Client: Which surface of the flagellar brake protein YcgR does my nanobody cover?

The target is: MAELSTPSPASPAPLDGGRGDELEKFTLRGARQILQLLQDLITHRGLITAHTGGGHSFMTAVLKVDEERGRVVLDPSPDPQANRRALAAPRLTCVTQLDGIRIQFPLVGLGEGQDKGRPALFAPLPAEMLRLQRREFYRLQVPLAHELSCLLKAEDLARKPVEVSARVIDIGAGGVAVVVPTGAAEFVIGGTLPACRLALPDGEPIELDLEVRNLNRQTQRNGTEQLRVGLRFAALPRAADTRIQRYIFKTERALNAKARGGL

The starting nanobody is: QVQLVESGGGMVQPGGSLRLSCAASGFTFNEYAMSWVRRAPGKGPEWVSRISPLGGGVDYADSVKGRFTISRDNAKNTLYLQMNSLKPEDTALYYCARDIDLWQKGKFDIWGQGTQVTVSS

Predicted structure:
Amino acid sequence: MAELSTPSPASPAPLDGGRGDELEKFTLRGARQILQLLQDLITHRGLITAHTGGGHSFMTAVLKVDEERGRVVLDPSPDPQANRRALAAPRLTCVTQLDGIRIQFPLVGLGEGQDKGRPALFAPLPAEMLRLQRREFYRLQVPLAHELSCLLKAEDLARKPVEVSARVIDIGAGGVAVVVPTGAAEFVIGGTLPACRLALPDGEPIELDLEVRNLNRQTQRNGTEQLRVGLRFAALPRAADTRIQRYIFKTERALNAKARGGL
Amino acid sequence: QVQLVESGGGMVQPGGSLRLSCAASGFTFNEYAMSWVRRAPGKGPEWVSRISPLGGGVDYADSVKGRFTISRDNAKNTLYLQMNSLKPEDTALYYCARDIDLWQKGKFDIWGQGTQVTVSS
């Protein structure tokens, strides 16, 4: 799909979906660990979404790690405009999954050139990589009967405002995951969705700003495609945080009581 | 089952054009680089062109640079070779090949049966 010429507002994306100290234990900073994780992406042919800012992104892959020069080699986009945005960006935010683990890492100093006569994008090895294993990070799975929803204030491909009502599938202290039909709106990692409304059972919807942290396309049994969107709460007011924690606590206790009653 | 099926070959006069297609099935197409390889009568295989998995990196043999254009449509699992300004020395059986190395060329594990291109007056 061709990109329209009107750029969306740029927002530098923080790379987390939770509290900073919780994410530190999942952050790799050792050179050997980083090299191994990048090599694992090559071996598994992992596809990467690279966010260039301004709500723009492109698909890429790590083609090679050049240990001697301390660089990664990336597959350039077939869209020249995406490559120009990537080269102009002060930072790429790269996001992918490997065996159910979310992987995020920044790349700075991106350049273009050739390696063995072949065009590619190059960057120094990242100084850090986030390796977030979902089962180690608390998330309440929302029971279907609760029908929790979030009204997303997003943009379509023409950068026009669109509202999307999305079902909440999990919720934690730092964010939610929702599902939407593929194509309902344009979502990019690092993008901000201002003034969204989270509907909890116990009162008025909560107005909050959300940041897109991950995207996963899914095909349902009936062949319908949907998009799972991981969203972080930005600047959550104390009253809103209290209501979210109360919902999580009450739902957890109800689910645990059912499990114990079943022996 | 992994399959590659080439089409679009034929007979053309020098200076003419042809577009080859290669339909891929049985594997995740956008995870692999792809190449065109040709075999002229009485000669061994000659690598012609390669395209990276997502399509941004292309490479050509010197003998075809400026005349041939490789492309891919990952939504349709199809590889293409647009051949312009054809010369008699381009006459060959053209194969589509899956390259299992993300960076190094020439590690082809699956080939199609080929499509014949004949350039003669």

Consultant: Mostly strands and loops. Numbering each chain sequentially, CDR1 lies against target Arg45, CDR2 meets target Asp75 and Arg118, and CDR3 reaches across target Leu63 and Lys64. Every structure and outcome here is computed, with no measurement behind it.

Client: Is P53H/G56A a predicted improvement over this baseline?

Consultant: No, a large step backward. In CDR2, Pro53 grazes target Leu63 and Asp75, while Gly56 makes a backbone hydrogen bond with target Pro76. The candidate has no reliable placement. The loop may need proline's rigidity or glycine's freedom, but I cannot separate the substitutions.

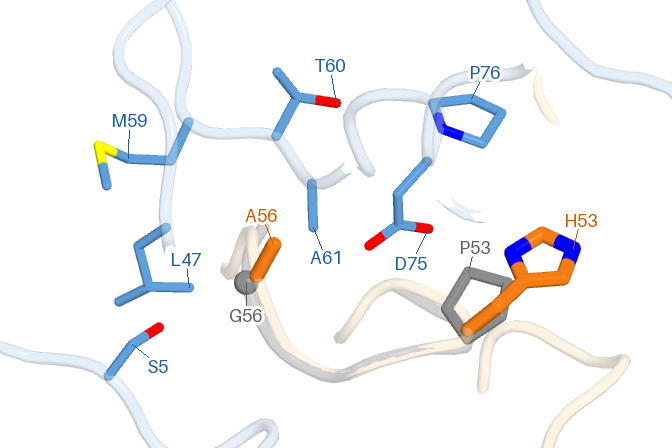
P53H/G56A near target Met59, Asp75 and Pro76, with the old binder overlaid on the new pose, old side chains gray, new ones orange and target residues blue. Each close-up shows one of several predicted models, with close polar atoms joined by dashes; the text goes by what most predictions agree on, which may be fewer bonds.

Client: Would ordering V58K/Q104D give me a better predicted binder?

Consultant: Yes, and it becomes the baseline. In CDR3, Gln104 only skims the target, whereas Asp104 forms a salt bridge with target Lys64 and a backbone hydrogen bond to Arg118. CDR2 position 58 stays peripheral, so the new charge pair is the likelier cause.

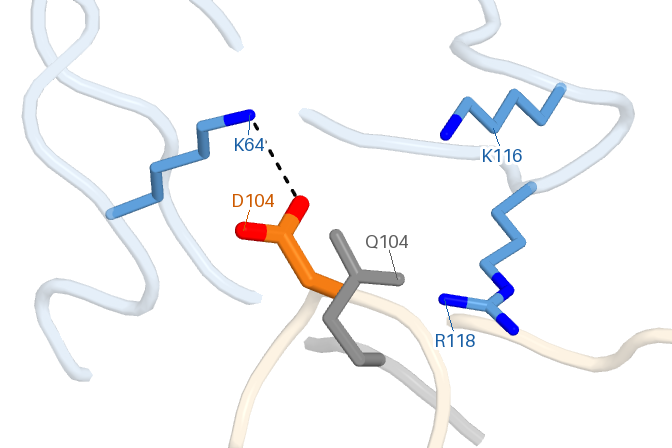
Q104D with target Lys64, Lys116 and Arg118.

Client: Is G55W expected to bind worse?

Consultant: Yes, far worse. Gly55 in CDR2 sits lightly against target Asp75 and Pro78, and with tryptophan the nanobody finds no convincing position. This turn probably cannot accommodate a bulky ring.

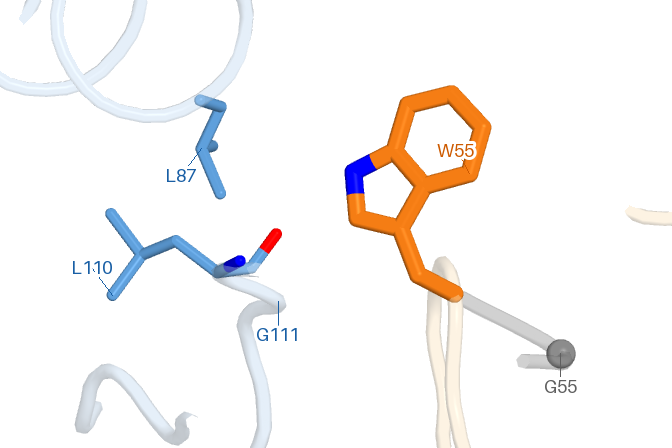
G55W near target Leu87, Leu110 and Gly111, with the old binder overlaid on the new pose.

Client: Does W103K/D104Q improve on the baseline in the predictions?

Consultant: No, it falls far behind. Trp103 in CDR3 nestles among target Leu63, Lys64, Val73, Asp115, Arg118 and Ala120, while binder Asp104 pairs with that lysine. Removing both ring and acid leaves no dependable pose, and either loss could be responsible.

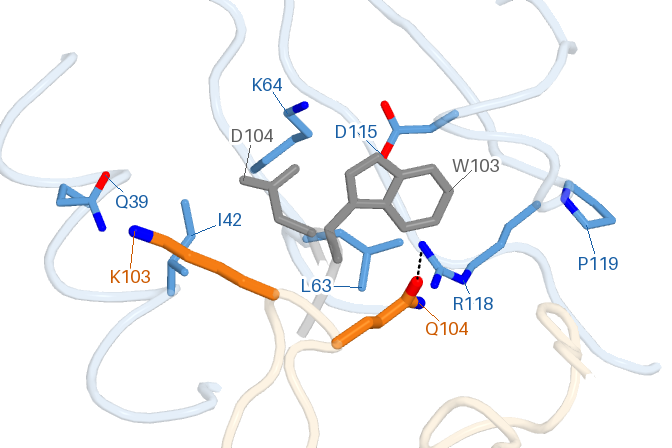
W103K/D104Q with target Leu63, Lys64, Asp115 and Arg118.

Client: Would N30R give me a better binder, as modelled?

Consultant: Yes, a better one, so it carries forward. Asn30 in CDR1 hardly reaches target Leu47, but arginine rests against it. Its longer hydrocarbon stem plausibly supplies the nonpolar surface that leucine favors.

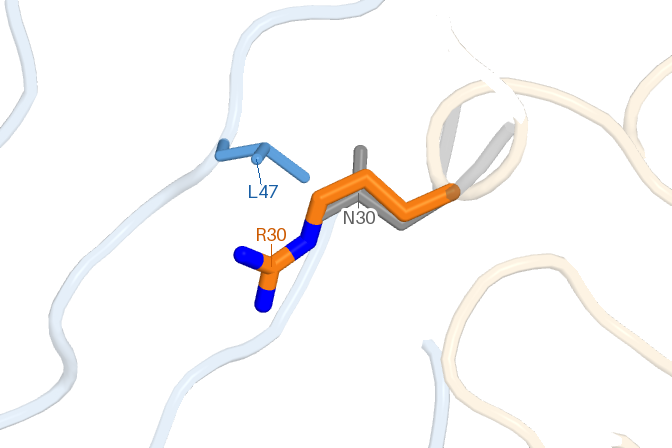
N30R with target Leu47.

Client: Is Y32Q/G57W predicted to bind worse?

Consultant: Yes, much worse. Tyr32 in CDR1 leans on target Arg45, and Gly57 in CDR2 brushes target Asp75, Pro76 and Pro119. The candidate's placement is too uncertain to show whether lost aromatic packing, crowding or both are to blame.

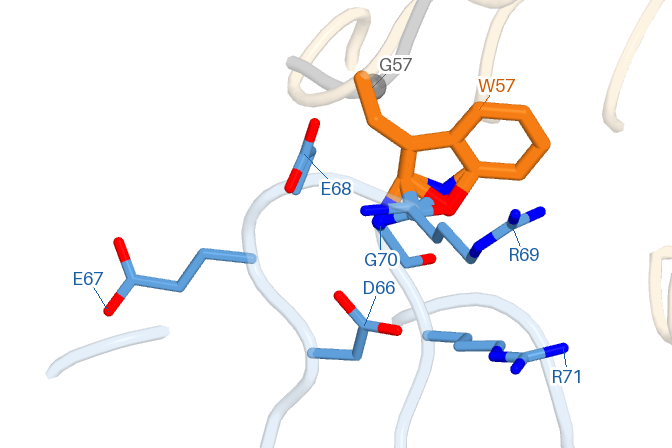
G57W near target Asp66, Glu68 and Arg71, with the old binder overlaid on the new pose.

Client: Is R50Y/G57S a computed improvement?

Consultant: Yes, an improvement, and our new baseline. In CDR2, Arg50 holds a positive charge beside target Arg118; tyrosine keeps the packing without that repulsion. Ser57 adds a hydrogen bond to the backbone of target Pro119. Elsewhere, binder Trp103 gains a hydrogen bond to target Asp115, while binder Asp104 loses its backbone bond to Arg118. Either substitution could account for the gain.

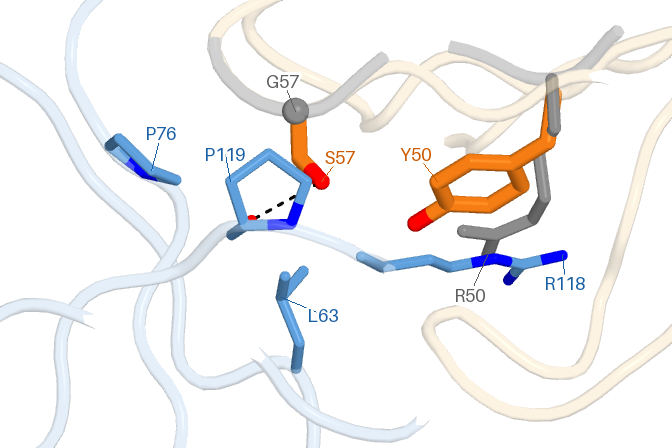
R50Y/G57S with target Leu63, Pro76, Arg118 and Pro119.

Client: Would ordering K105N get me stronger predicted binding?

Consultant: No, an equivalent binder, so Lys105 stays. That CDR3 lysine scarcely meets target Arg118, whereas asparagine hydrogen-bonds to it. Other contacts appear too, and binder Glu31 loses its packing against target Leu47, with no net benefit.

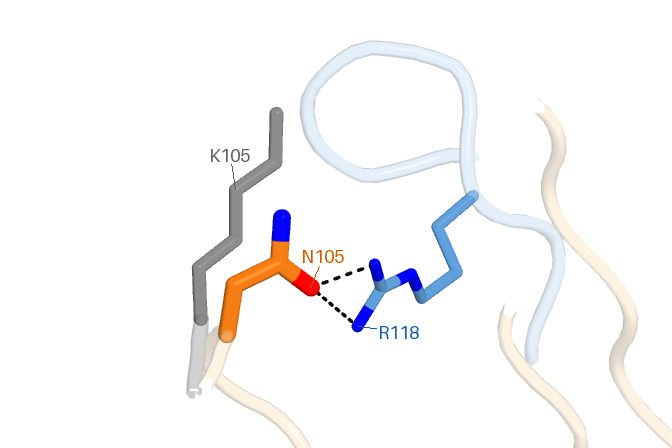
K105N with target Arg118.

Client: Is the K58V reversal expected to bind worse?

Consultant: No, about equally, and the baseline keeps Lys58. Either side chain merely grazes target Pro119. This supports Asp104 as the useful half of the earlier pair.

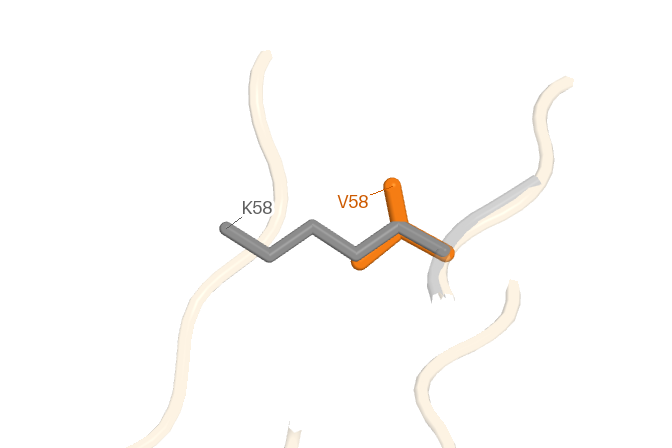
K58V, with no target residue close enough to draw.

Client: Is K105Y an improvement, as modelled?

Consultant: No, a step backward. Like lysine, tyrosine makes only glancing contact with target Arg118, and binder Glu31 again comes off target Leu47. The ring seems to add bulk without a compensating interaction.

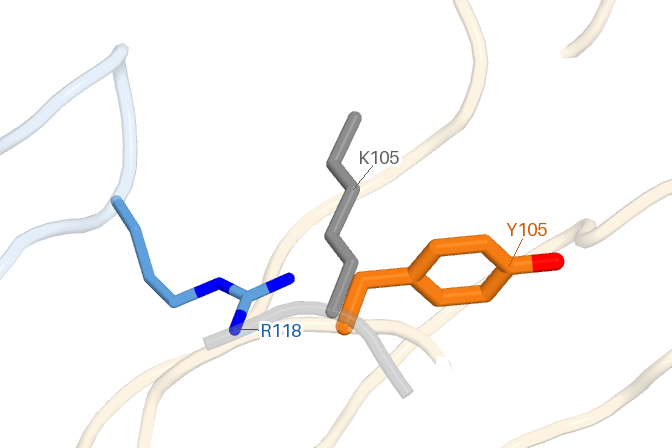
K105Y with target Arg118.

Client: Would K105T give me a better predicted binder than I have now?

Consultant: Yes, and it becomes the baseline. Threonine makes the hydrogen bond to target Arg118 that lysine lacks, although the same Glu31 contact goes. Asparagine also makes that bond without any benefit, so the bond alone cannot explain this. Perhaps threonine's compact, branched shape suits the loop.

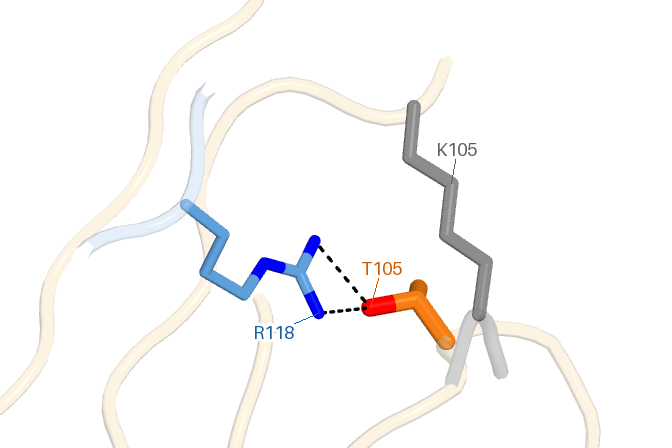
K105T with target Arg118.

Client: Is Y50W going to bind worse, by prediction?

Consultant: No, about equally, so Tyr50 remains. Both rings lie against target Arg118, as aromatics often do with arginine. Binder Ser57 gains packing with target Pro76 and Pro119, but losses include the salt bridge from binder Asp104 to target Lys64. These shifts may cancel.

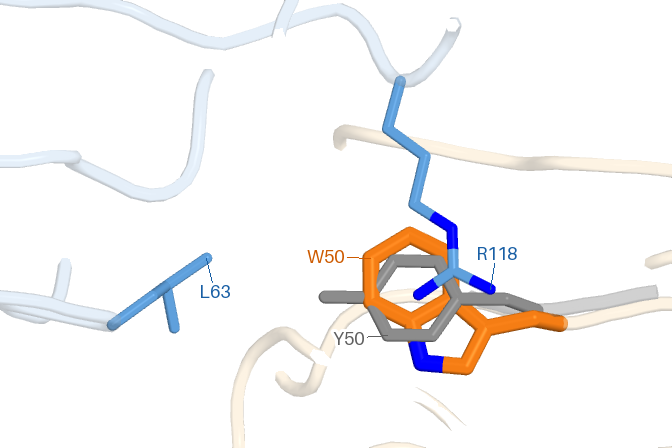
Y50W with target Leu63 and Arg118.

Client: Is W103R a predicted improvement over the baseline?

Consultant: No, a major step backward. Arginine still touches target Lys64 and makes a backbone hydrogen bond to Lys116, but gives up tryptophan's contacts with target Leu63, Val73, Asp115, Arg118 and Ala120. A flexible, charged chain apparently cannot replace a broad ring in this partly hydrophobic site.

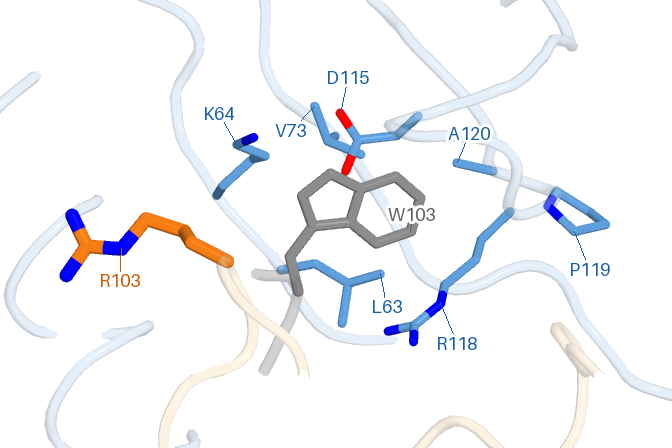
W103R with target Leu63, Lys64, Val73, Asp115, Arg118 and Ala120.

Client: Would ordering Y50D be expected to give me a better binder?

Consultant: No, a far worse one. Aspartate trades the ring's packing for a salt bridge with target Arg118, but binder Asp59 loses its own bridge to that arginine, and binder Trp103 loses its backbone bond there. The new acid seems to disrupt an existing network.

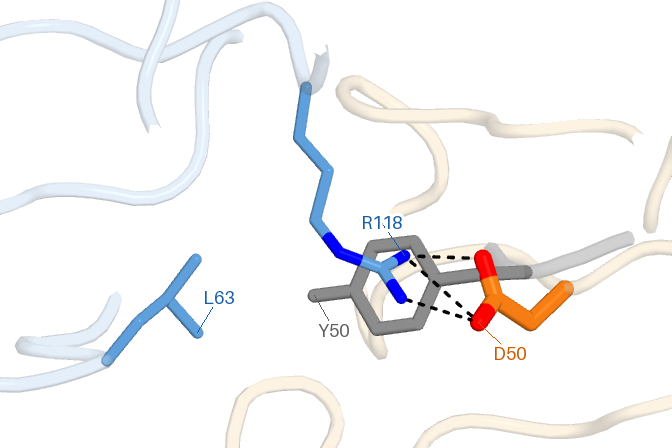
Y50D with target Leu63 and Arg118.

Client: Which candidate comes out best overall?

Consultant: The one carrying N30R/R50Y/G57S/V58K/Q104D/K105T. It has a confidently modelled interface and is predicted to bind far better than the start.

Its sequence is: QVQLVESGGGMVQPGGSLRLSCAASGFTFREYAMSWVRRAPGKGPEWVSYISPLGGSKDYADSVKGRFTISRDNAKNTLYLQMNSLKPEDTALYYCARDIDLWDTGKFDIWGQGTQVTVSS

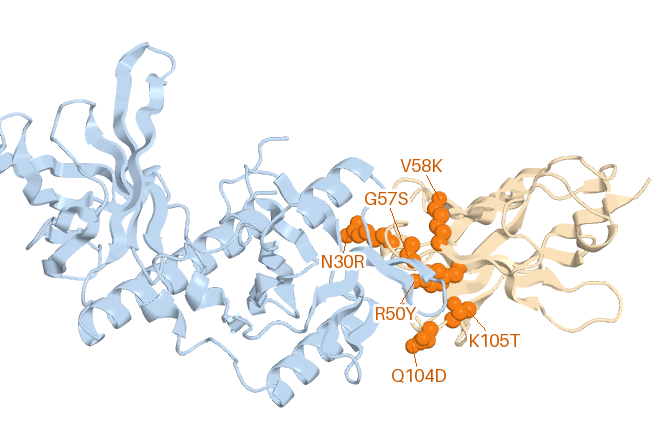
The whole final complex, with the target pale blue, the binder pale orange and side chains that differ from the start as orange spheres.

Client: So what does this target want from a binder?

Consultant: The predictions favor tryptophan at binder position 103, covering target Leu63, Val73 and Ala120, with an acid at 104 facing target Lys64. Around target Arg118, they favor a binder offering an aromatic at 50, the existing aspartate at 59 and threonine at 105. Arginine at binder position 30 reaches target Leu47, while position 58 accepts lysine or valine.

They also favor a compact CDR2 against target Asp75, keeping Pro53, Gly55 and Gly56 alongside a small Ser57, though only position 55 is changed in isolation. They argue against bulk in that turn, a positive side chain at 103, tyrosine at 105 and aspartate at 50, however attractive an acid looks beside the target's arginine.